The starting design was a helical minibinder of 66 residues, modelled against the sporulation protein YabP from Eubacteriales.

Target sequence: MKNEEYRRMDLAPHNVILENREHLSVSGVSEVISFDENQVSLVTSMGILTVGGQQLHVEKLNLEVGEIAIAGQIEAMVYEEDQLRRRGFWSRLF

Starting design: SEAIREAVEFARQVFEQVRNPRAARGILVPNLRYKGFSEEELREIERRLGEKYAEEFREVIREVLQ

A model of the two together, with the target as the first chain:
């Protein structure tokens, strides 16, 4: 009972919808790390997503539900794991 | 105008939801450049945001107009 309600309230699955390389909708976003016209970095539930492009700008933002809509010319999207988590792993081994 | 009202509401939302001031400016500057506001319109947005956000928004204006 509580787990199902909590899961429903907390889960914003991470989805990326890219239309015509011009409109990008991203869900599961907890934080905007950086944003400018050429590069956007977002903390998502599946890792850090960095988007590269031209004339990038925000059309809609609602971090209360973990959503952002970006427009412009989308050129690249790259995921990476949390650098601090990876660093901590290696620190345990040494 | 309606565009200015919408810009004020958007900027207020960004300042409220994006706690890192640099990230907030990074969202606002491209958005405002895309919309093409004049310097006078940007200063009107600043006035409507009020003292709470005015200093931060002045930095946004600086970057939009550079």
């Amino acid at each position: 009972m509580k787990n199902e309600e909590y899961r429903r309230m907390d889960l914003a699955p991470h989805n990326v919808i890219l239309e015509n390389r011009e409109h990008l909708s991203v869900s599961g976003v907890s934080e905007v790390i950086s944003f400018d016209e050429n590069q956007v970095s977002l903390v998502t539930s599946m890792g850090i997503l960095t988007v590269g492009g031209q004339q990038l700008h925000v059309e809609k933002l609602n971090l209360e539900v973990g959503e952002i809509a970006i427009a412009g010319q989308i050129e690249a999207m790259v995921y990476e794991e949390d650098q601090l988590r990876r660093r901590g792993f290696w620190s345990r081994l040494f | 105008s309606e565009a200015i009202r919408e810009a004020v509401e958007f900027a207020r939302q960004v300042f409220e939801q994006v706690r890192n001031p640099r990230a907030a400016r990074g969202i606002l500057v491209p958005n405002l450049r895309y919309k093409g506001f004049s310097e006078e319109e940007l200063r009107e947005i600043e006035r409507r945001l009020g003292e709470k956000y005015a200093e931060e928004f002045r930095e946004v204006i600086r970057e939009v107009l550079q």

The binder met the target with its first two helices. From helix 1, Phe10 rested on the target's Val58, while Gln13 and Gln17 hydrogen-bonded to the backbone of Leu61 and Leu63. From helix 2, Ile27 covered a hydrophobic strand patch of Val32, Phe35 and Val58, and Pro30 lay against Phe35, Asp36 and Glu37. The binder's Asn31 hydrogen-bonded to the backbone of Val58, and its Tyr34 leaned on His57.

No experiment stands behind the structures or binding outcomes described here; all are predictions. Each candidate was made from, and compared with, the best design at that point, called the parent sequence. Edits always refer to the binder.

The first candidate combined I27W and R33N in helix 2. Ile27 had covered the target's Val32, Phe35 and Val58, while Arg33 only grazed Glu37. Given these edits, the binder was predicted to bind far worse. It could not be placed reliably on the target, so no new contacts could be read. Tryptophan may have been too bulky for the patch, though the loss of arginine could also have contributed.

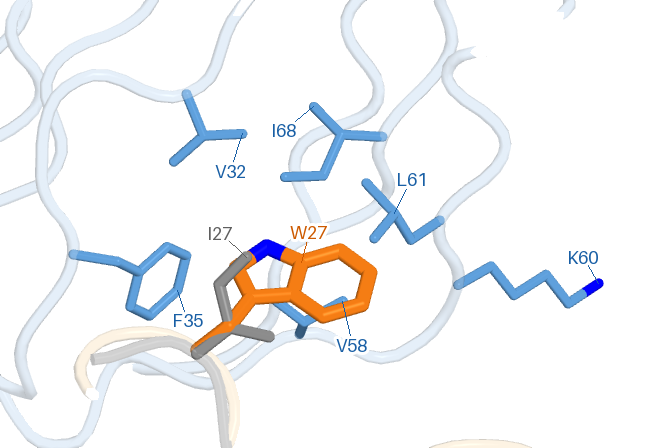
I27W laid onto the parent's pose near Val32, Phe35 and Val58, with the old side chain gray, the new one orange and the target's residues blue. The close-ups each come from a single predicted structure, whose polar contacts are dashed; a bond that most other predictions lack is treated as absent in the text.

Next came Q13L and E46L. Gln13 had hydrogen-bonded to the backbone of the target's Leu61, and Glu46, in helix 3, had no lasting contact with the target. Introduced into the binder, the pair gave an improved predicted affinity and became part of the parent sequence. Leu13 now nestled against Leu61, and the binder's Gln17 gained packing with Leu63, while Leu46 stayed clear of the target. Trading an exposed hydrogen bond for leucine-to-leucine contact was a plausible reason, although the two edits were never separated.

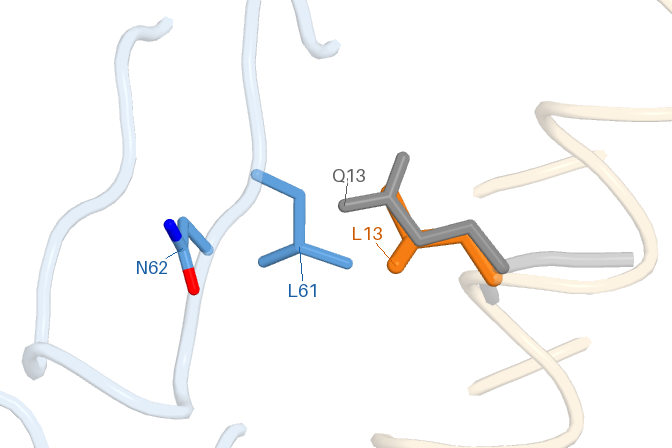
Q13L beside the target's Leu61 and Asn62.

I27L and N31A altered the isoleucine on the hydrophobic patch and the asparagine bonded to the backbone of the target's Val58. The models suggested that they would render the binder less potent at binding than the parent sequence. Leu27 reached the same three residues as isoleucine, but Ala31 merely brushed His57 and Val58, and the binder's Ala23 lost contact with Val32. Alanine has no side-chain amide, so the missing hydrogen bond was a likely cost, perhaps compounded by leucine's different shape.

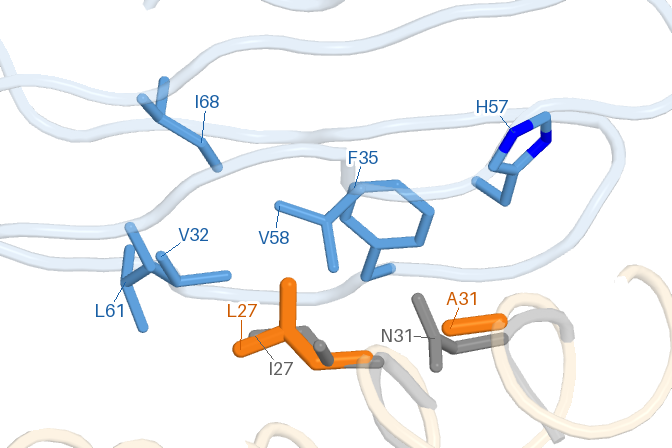
I27L and N31A near the target's Val32, Phe35, His57 and Val58.

F10I, a single edit in helix 1, replaced the ring that rested on the target's Val58. Computationally, the binder carrying it bound very unfavorably compared with the parent sequence, and no dependable binding mode emerged. Hydrophobicity alone was evidently insufficient here. A shorter, branched isoleucine probably could not reproduce the reach and flat face of phenylalanine.

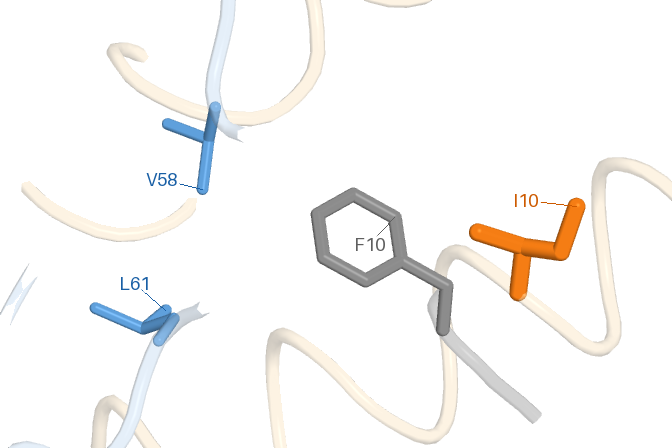
F10I with the target's Val58 and Leu61.

Y34N exchanged the helix 2 tyrosine lying against the target's His57 for a small polar residue. Put simply, it made the modelled binder stick less tightly. Asn34 made no persistent contact, and three other interactions disappeared: Ile27 with the target's Val32, Asn31 with the Val58 backbone, and a salt bridge from Arg33 to Glu37. A new salt bridge from the binder's Arg19 to Glu31 did not compensate. The tyrosine ring seemed to help seat the whole helix.

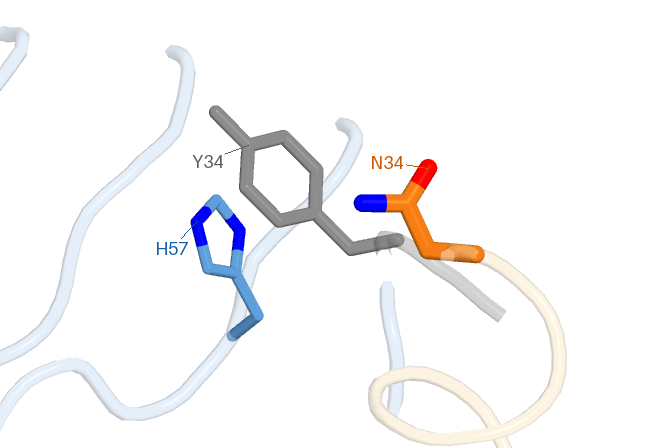
Y34N next to the target's His57.

F10W and N31M changed two residues that met the target's Val58, one through its ring and the other through a hydrogen bond. With both edits, the binder was expected to bind far worse, and its position on the target was uncertain. Tryptophan may have overfilled a space suited to phenylalanine, and methionine could not supply asparagine's hydrogen bond. Either might have been responsible.

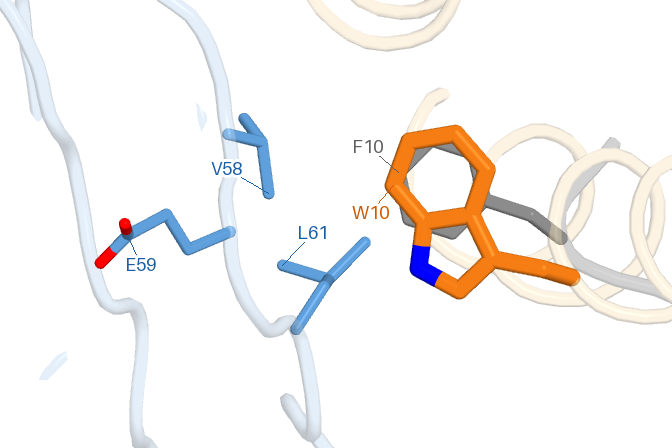
F10W laid onto the parent's pose near the target's Val58, Glu59 and Leu61.

The following candidate carried V18R and P30R. Val18, in the loop after helix 1, had lightly touched the target's Val32, Leu61 and Leu63, and Pro30 sat against Asp36, Glu37 and His57. Together the edits severely compromised the predicted affinity, leaving no credible docked structure. Acidic neighbours might seem to invite arginine at position 30, but its length may have been hard to accommodate. Arg18 would also have brought a charge to a hydrophobic surface.

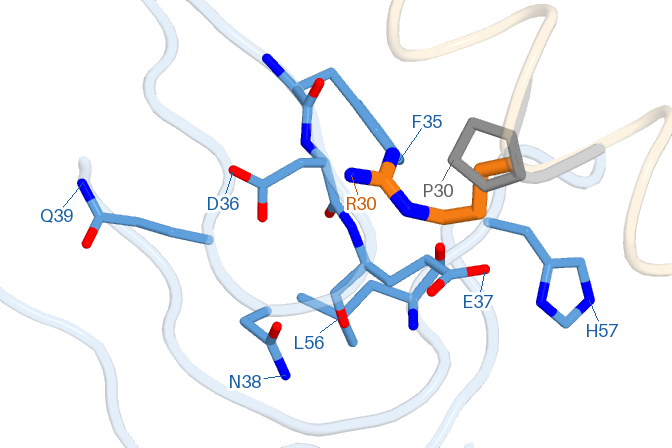
P30R laid onto the parent's pose near the target's Phe35, Asp36, Glu37 and His57.

Q17P fell at the end of helix 1, where glutamine both lay against the target's Leu63 and hydrogen-bonded to its backbone. In the prediction it rendered the binder much less potent at binding, with no trustworthy placement. Proline lacks glutamine's side-chain amide and also the backbone NH that a helix uses, so it probably removed the link to Leu63 and distorted the helix end.

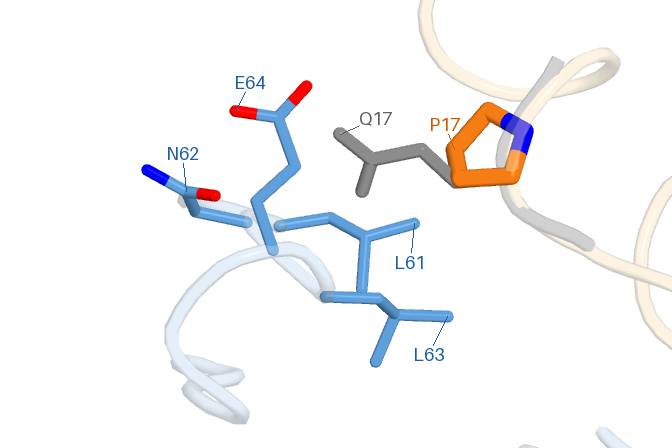
Q17P beside the target's Leu61, Asn62, Leu63 and Glu64.

F15Y in helix 1 and R25K in helix 2 were conservative edits to residues with no regular target contact. Computationally, this candidate bound favorably compared with the parent sequence, and both edits were carried forward. Neither Tyr15 nor Lys25 engaged the target, so the contacts did not explain the gain. An indirect effect on the binder's own fold was possible.

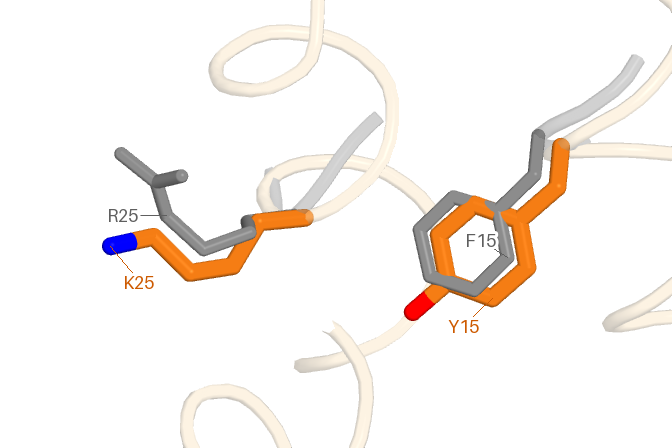
F15Y and R25K, with no target residue close enough to be drawn.

P30S replaced the helix 2 proline that lay against the target's Phe35, Asp36, Glu37 and His57. This one edit was predicted to make the binder stick more tightly, and it joined the parent sequence. Ser30 kept contact with Phe35 and hydrogen-bonded to the backbone of Glu37. The binder's Asn20 gained a hydrogen bond to the Ile33 backbone, and Asn31 settled against His57 and Val58, although Gln17 lost its packing with Leu63 and Ile27 with Val32. Serine likely suited this spot by being compact yet able to bond to the target's loop, and removing proline may have relaxed the helix.

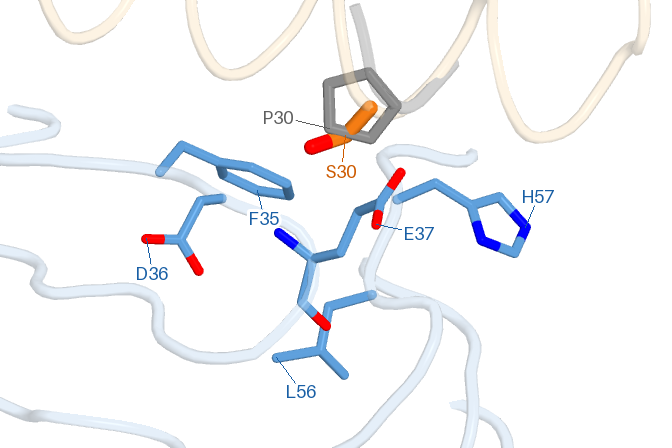
P30S among the target's Phe35, Asp36, Glu37 and His57.

G26A added a methyl group to helix 2, where glycine had only skimmed the target's Phe35. Given this edit, the binder was predicted to bind far worse. Ala26 did press against Phe35, and helix 1 gained contacts with the target's Lys60, Leu61 and Leu63. However, Ser30 lost its hydrogen bond, Ala23 left Val32, and Asn31 left His57. The methyl probably acted as a wedge where glycine had allowed a close approach.

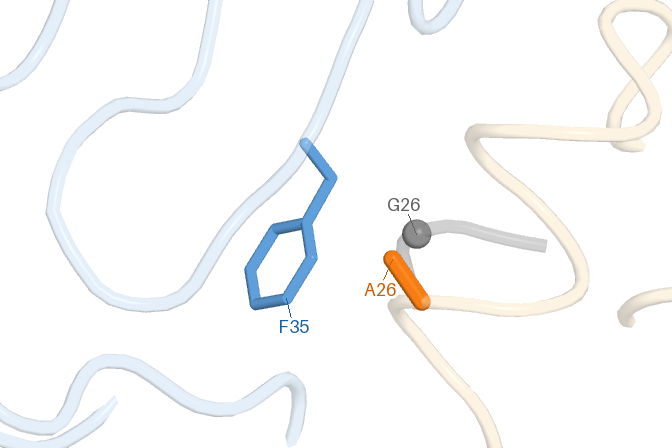
G26A facing the target's Phe35.

A23N and R33T altered a helix 2 alanine that sat on the target's Val32 and the arginine that formed a salt bridge with Glu37. Introduced together, they gave a greatly reduced computed affinity. Asn23 hydrogen-bonded to the backbone of Val32, Ile33 and Phe35 and lay against Val32 and Ser34, but Thr33 no longer engaged the target. The binder's Asn20 also lost its bond to Ile33, and Asn31 its packing with His57 and Val58. The new hydrogen bonds apparently could not offset the lost salt bridge, a shifted helix, or both.

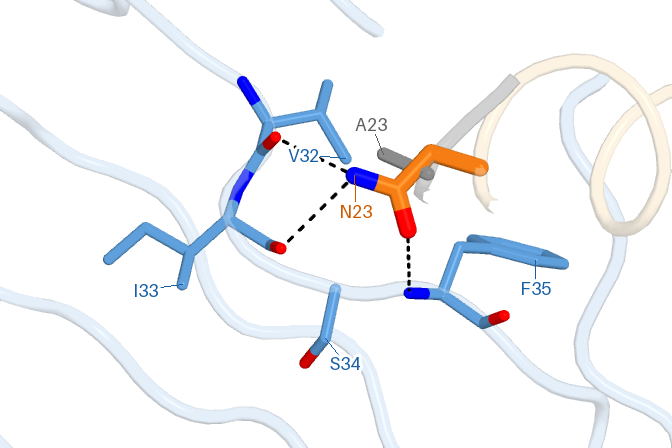
A23N along the target's Val32, Ile33, Ser34 and Phe35.

V18A and A23P changed the loop valine that grazed the target's Val32, Leu61 and Leu63, and the alanine resting on Val32. The modelling indicated that they would render the binder far less potent at binding. Ala18 fell out of contact, while Pro23 touched Val32 and Ile33. The Asn20 bond to Ile33 and the Asn31 contact with His57 were lost. Proline may have disturbed the neighbouring loop, or trimming valine may have left a gap.

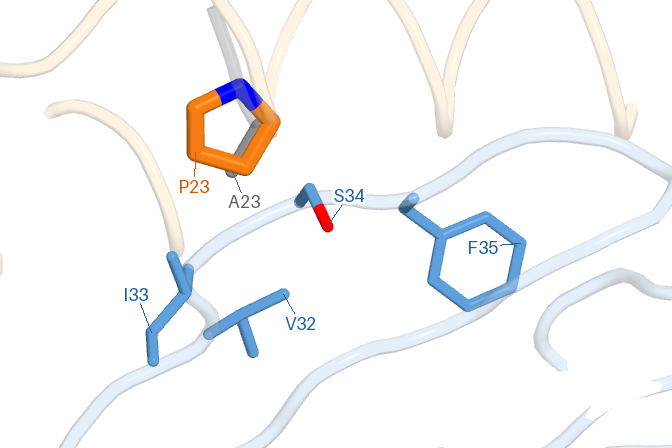
A23P beside the target's Val32, Ile33, Ser34 and Phe35.

Another candidate paired V14G with I27Y. Val14, in helix 1, had made slight contact with the target's Leu61, and Ile27 lay on Phe35 and Val58. Computationally, it bound much less favorably than the parent sequence. Gly14 remained marginally near Leu61, and Tyr27 reached that residue as well as Phe35 and Val58. Yet Asn20 lost its bond to Ile33, and Asn31 its packing with His57 and Val58. The large ring may have displaced helix 2, while the flexible glycine may have weakened helix 1.

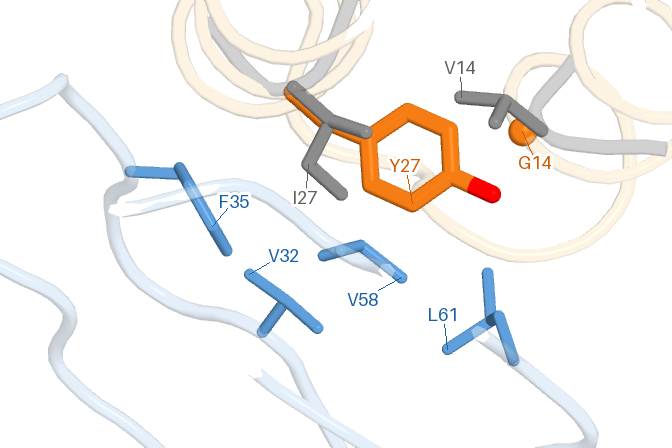
I27Y and V14G near the target's Val32, Phe35, Val58 and Leu61.

R22H changed a helix 2 residue that only brushed the target's Ile33 and Ser34. Put simply, the modelled binder stuck about as tightly as before, and the edit was not kept. His22 made firmer contact with Ser34, but covering a small polar residue at the rim probably offered little.

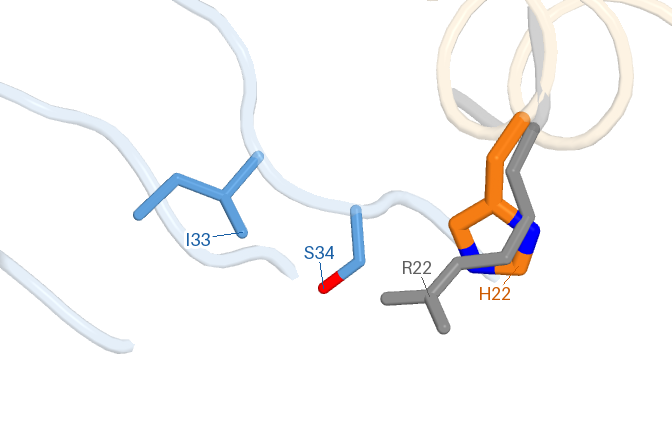
R22H next to the target's Ile33 and Ser34.

I27L was then combined with S30G. Ile27 had covered the target's Phe35 and Val58, and Ser30 had touched Phe35 and bonded to the Glu37 backbone. With these edits, the binder was expected to bind far worse. Leu27 added Leu61 to its contacts, whereas Gly30 only grazed His57. The binder's Gln17 shifted its packing from Asn62 to Leu61 and Leu63, and Val18 met Val32, but Phe10 left Val58 and Asn31 left His57. Losing serine's hydroxyl plausibly let the binder slip, though leucine, never tested alone, may have shared the responsibility.

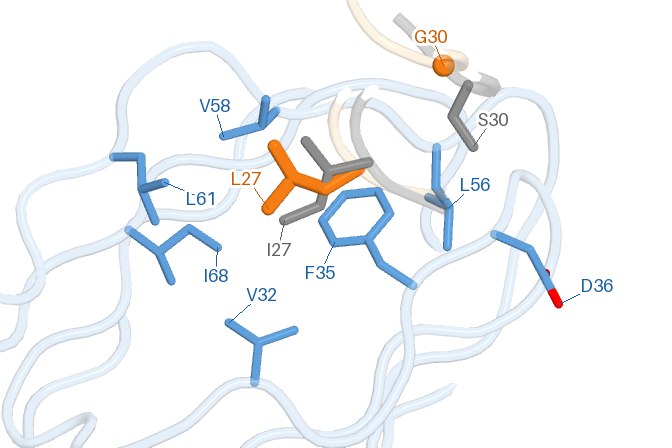
I27L and S30G near the target's Val32, Phe35, Asp36, Val58 and Leu61.

R22I and R33K replaced two arginines, the first skimming the target's Ile33 and Ser34 and the second paired with Glu37. Introduced into the binder, they left the predicted affinity roughly conserved, and the parent sequence was retained. Ile22 made no sustained contact, while Lys33 preserved the salt bridge. This suggested that position 22 was tolerant and that either long, positive side chain could serve at 33.

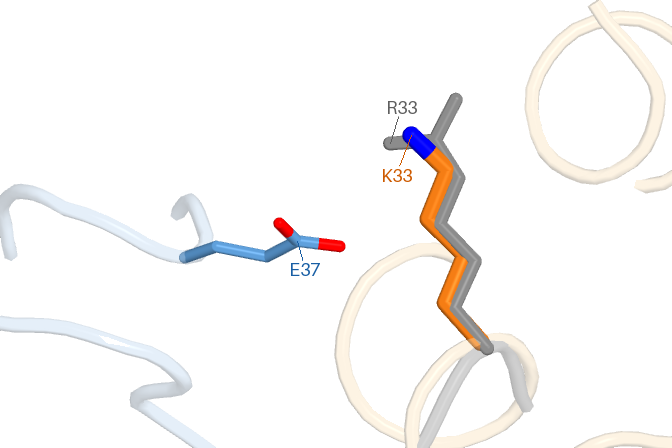
R33K with the target's Glu37.

The best design overall carried Q13L, F15Y, R25K, P30S and E46L. It was predicted to bind far better than the starting design, with a confidently modelled interface.

Final design: SEAIREAVEFARLVYEQVRNPRAAKGILVSNLRYKGFSEEELREILRRLGEKYAEEFREVIREVLQ

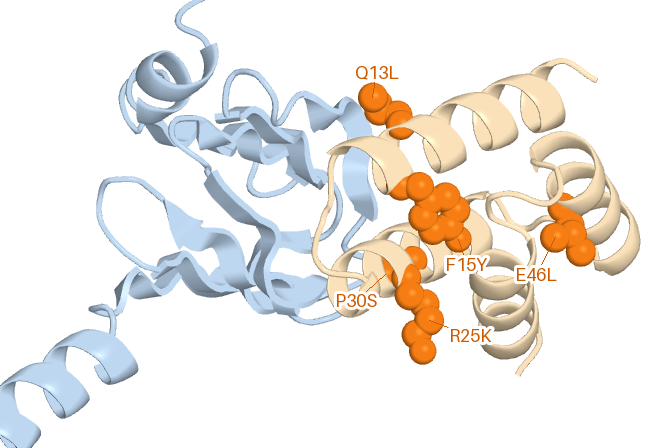
The whole final complex, with the target pale blue, the binder pale orange and the side chains that differ from the start as orange spheres.

For this target, the predictions favored close-fitting hydrophobic contacts: the binder's Phe10 on the target's Val58, Leu13 on Leu61, Ala23 on Val32, Ile27 on Phe35 and Val58, and Tyr34 on His57. Around these, they favored neutral polar residues bonded to the target's backbone, namely Gln17 to Leu63, Asn20 to Ile33, Ser30 to Glu37 and Asn31 to Val58. Glycine suited position 26, opposite Phe35, and either arginine or lysine at 33 could pair with Glu37. Position 22 had some latitude.

Single edits argued against isoleucine at 10, proline at 17, even a methyl at 26, and exchanging the ring at 34 for asparagine. Paired edits, less conclusively, argued against larger aromatics at 10 or 27, leucine at 27, arginine or glycine at 30, replacing Val14, Val18, Ala23 or Asn31, and removing the charge at 33. Extra contacts at one position often came with losses elsewhere, so the predictions favored side chains that left both helices seated and their hydrogen bonds to the target's backbone intact.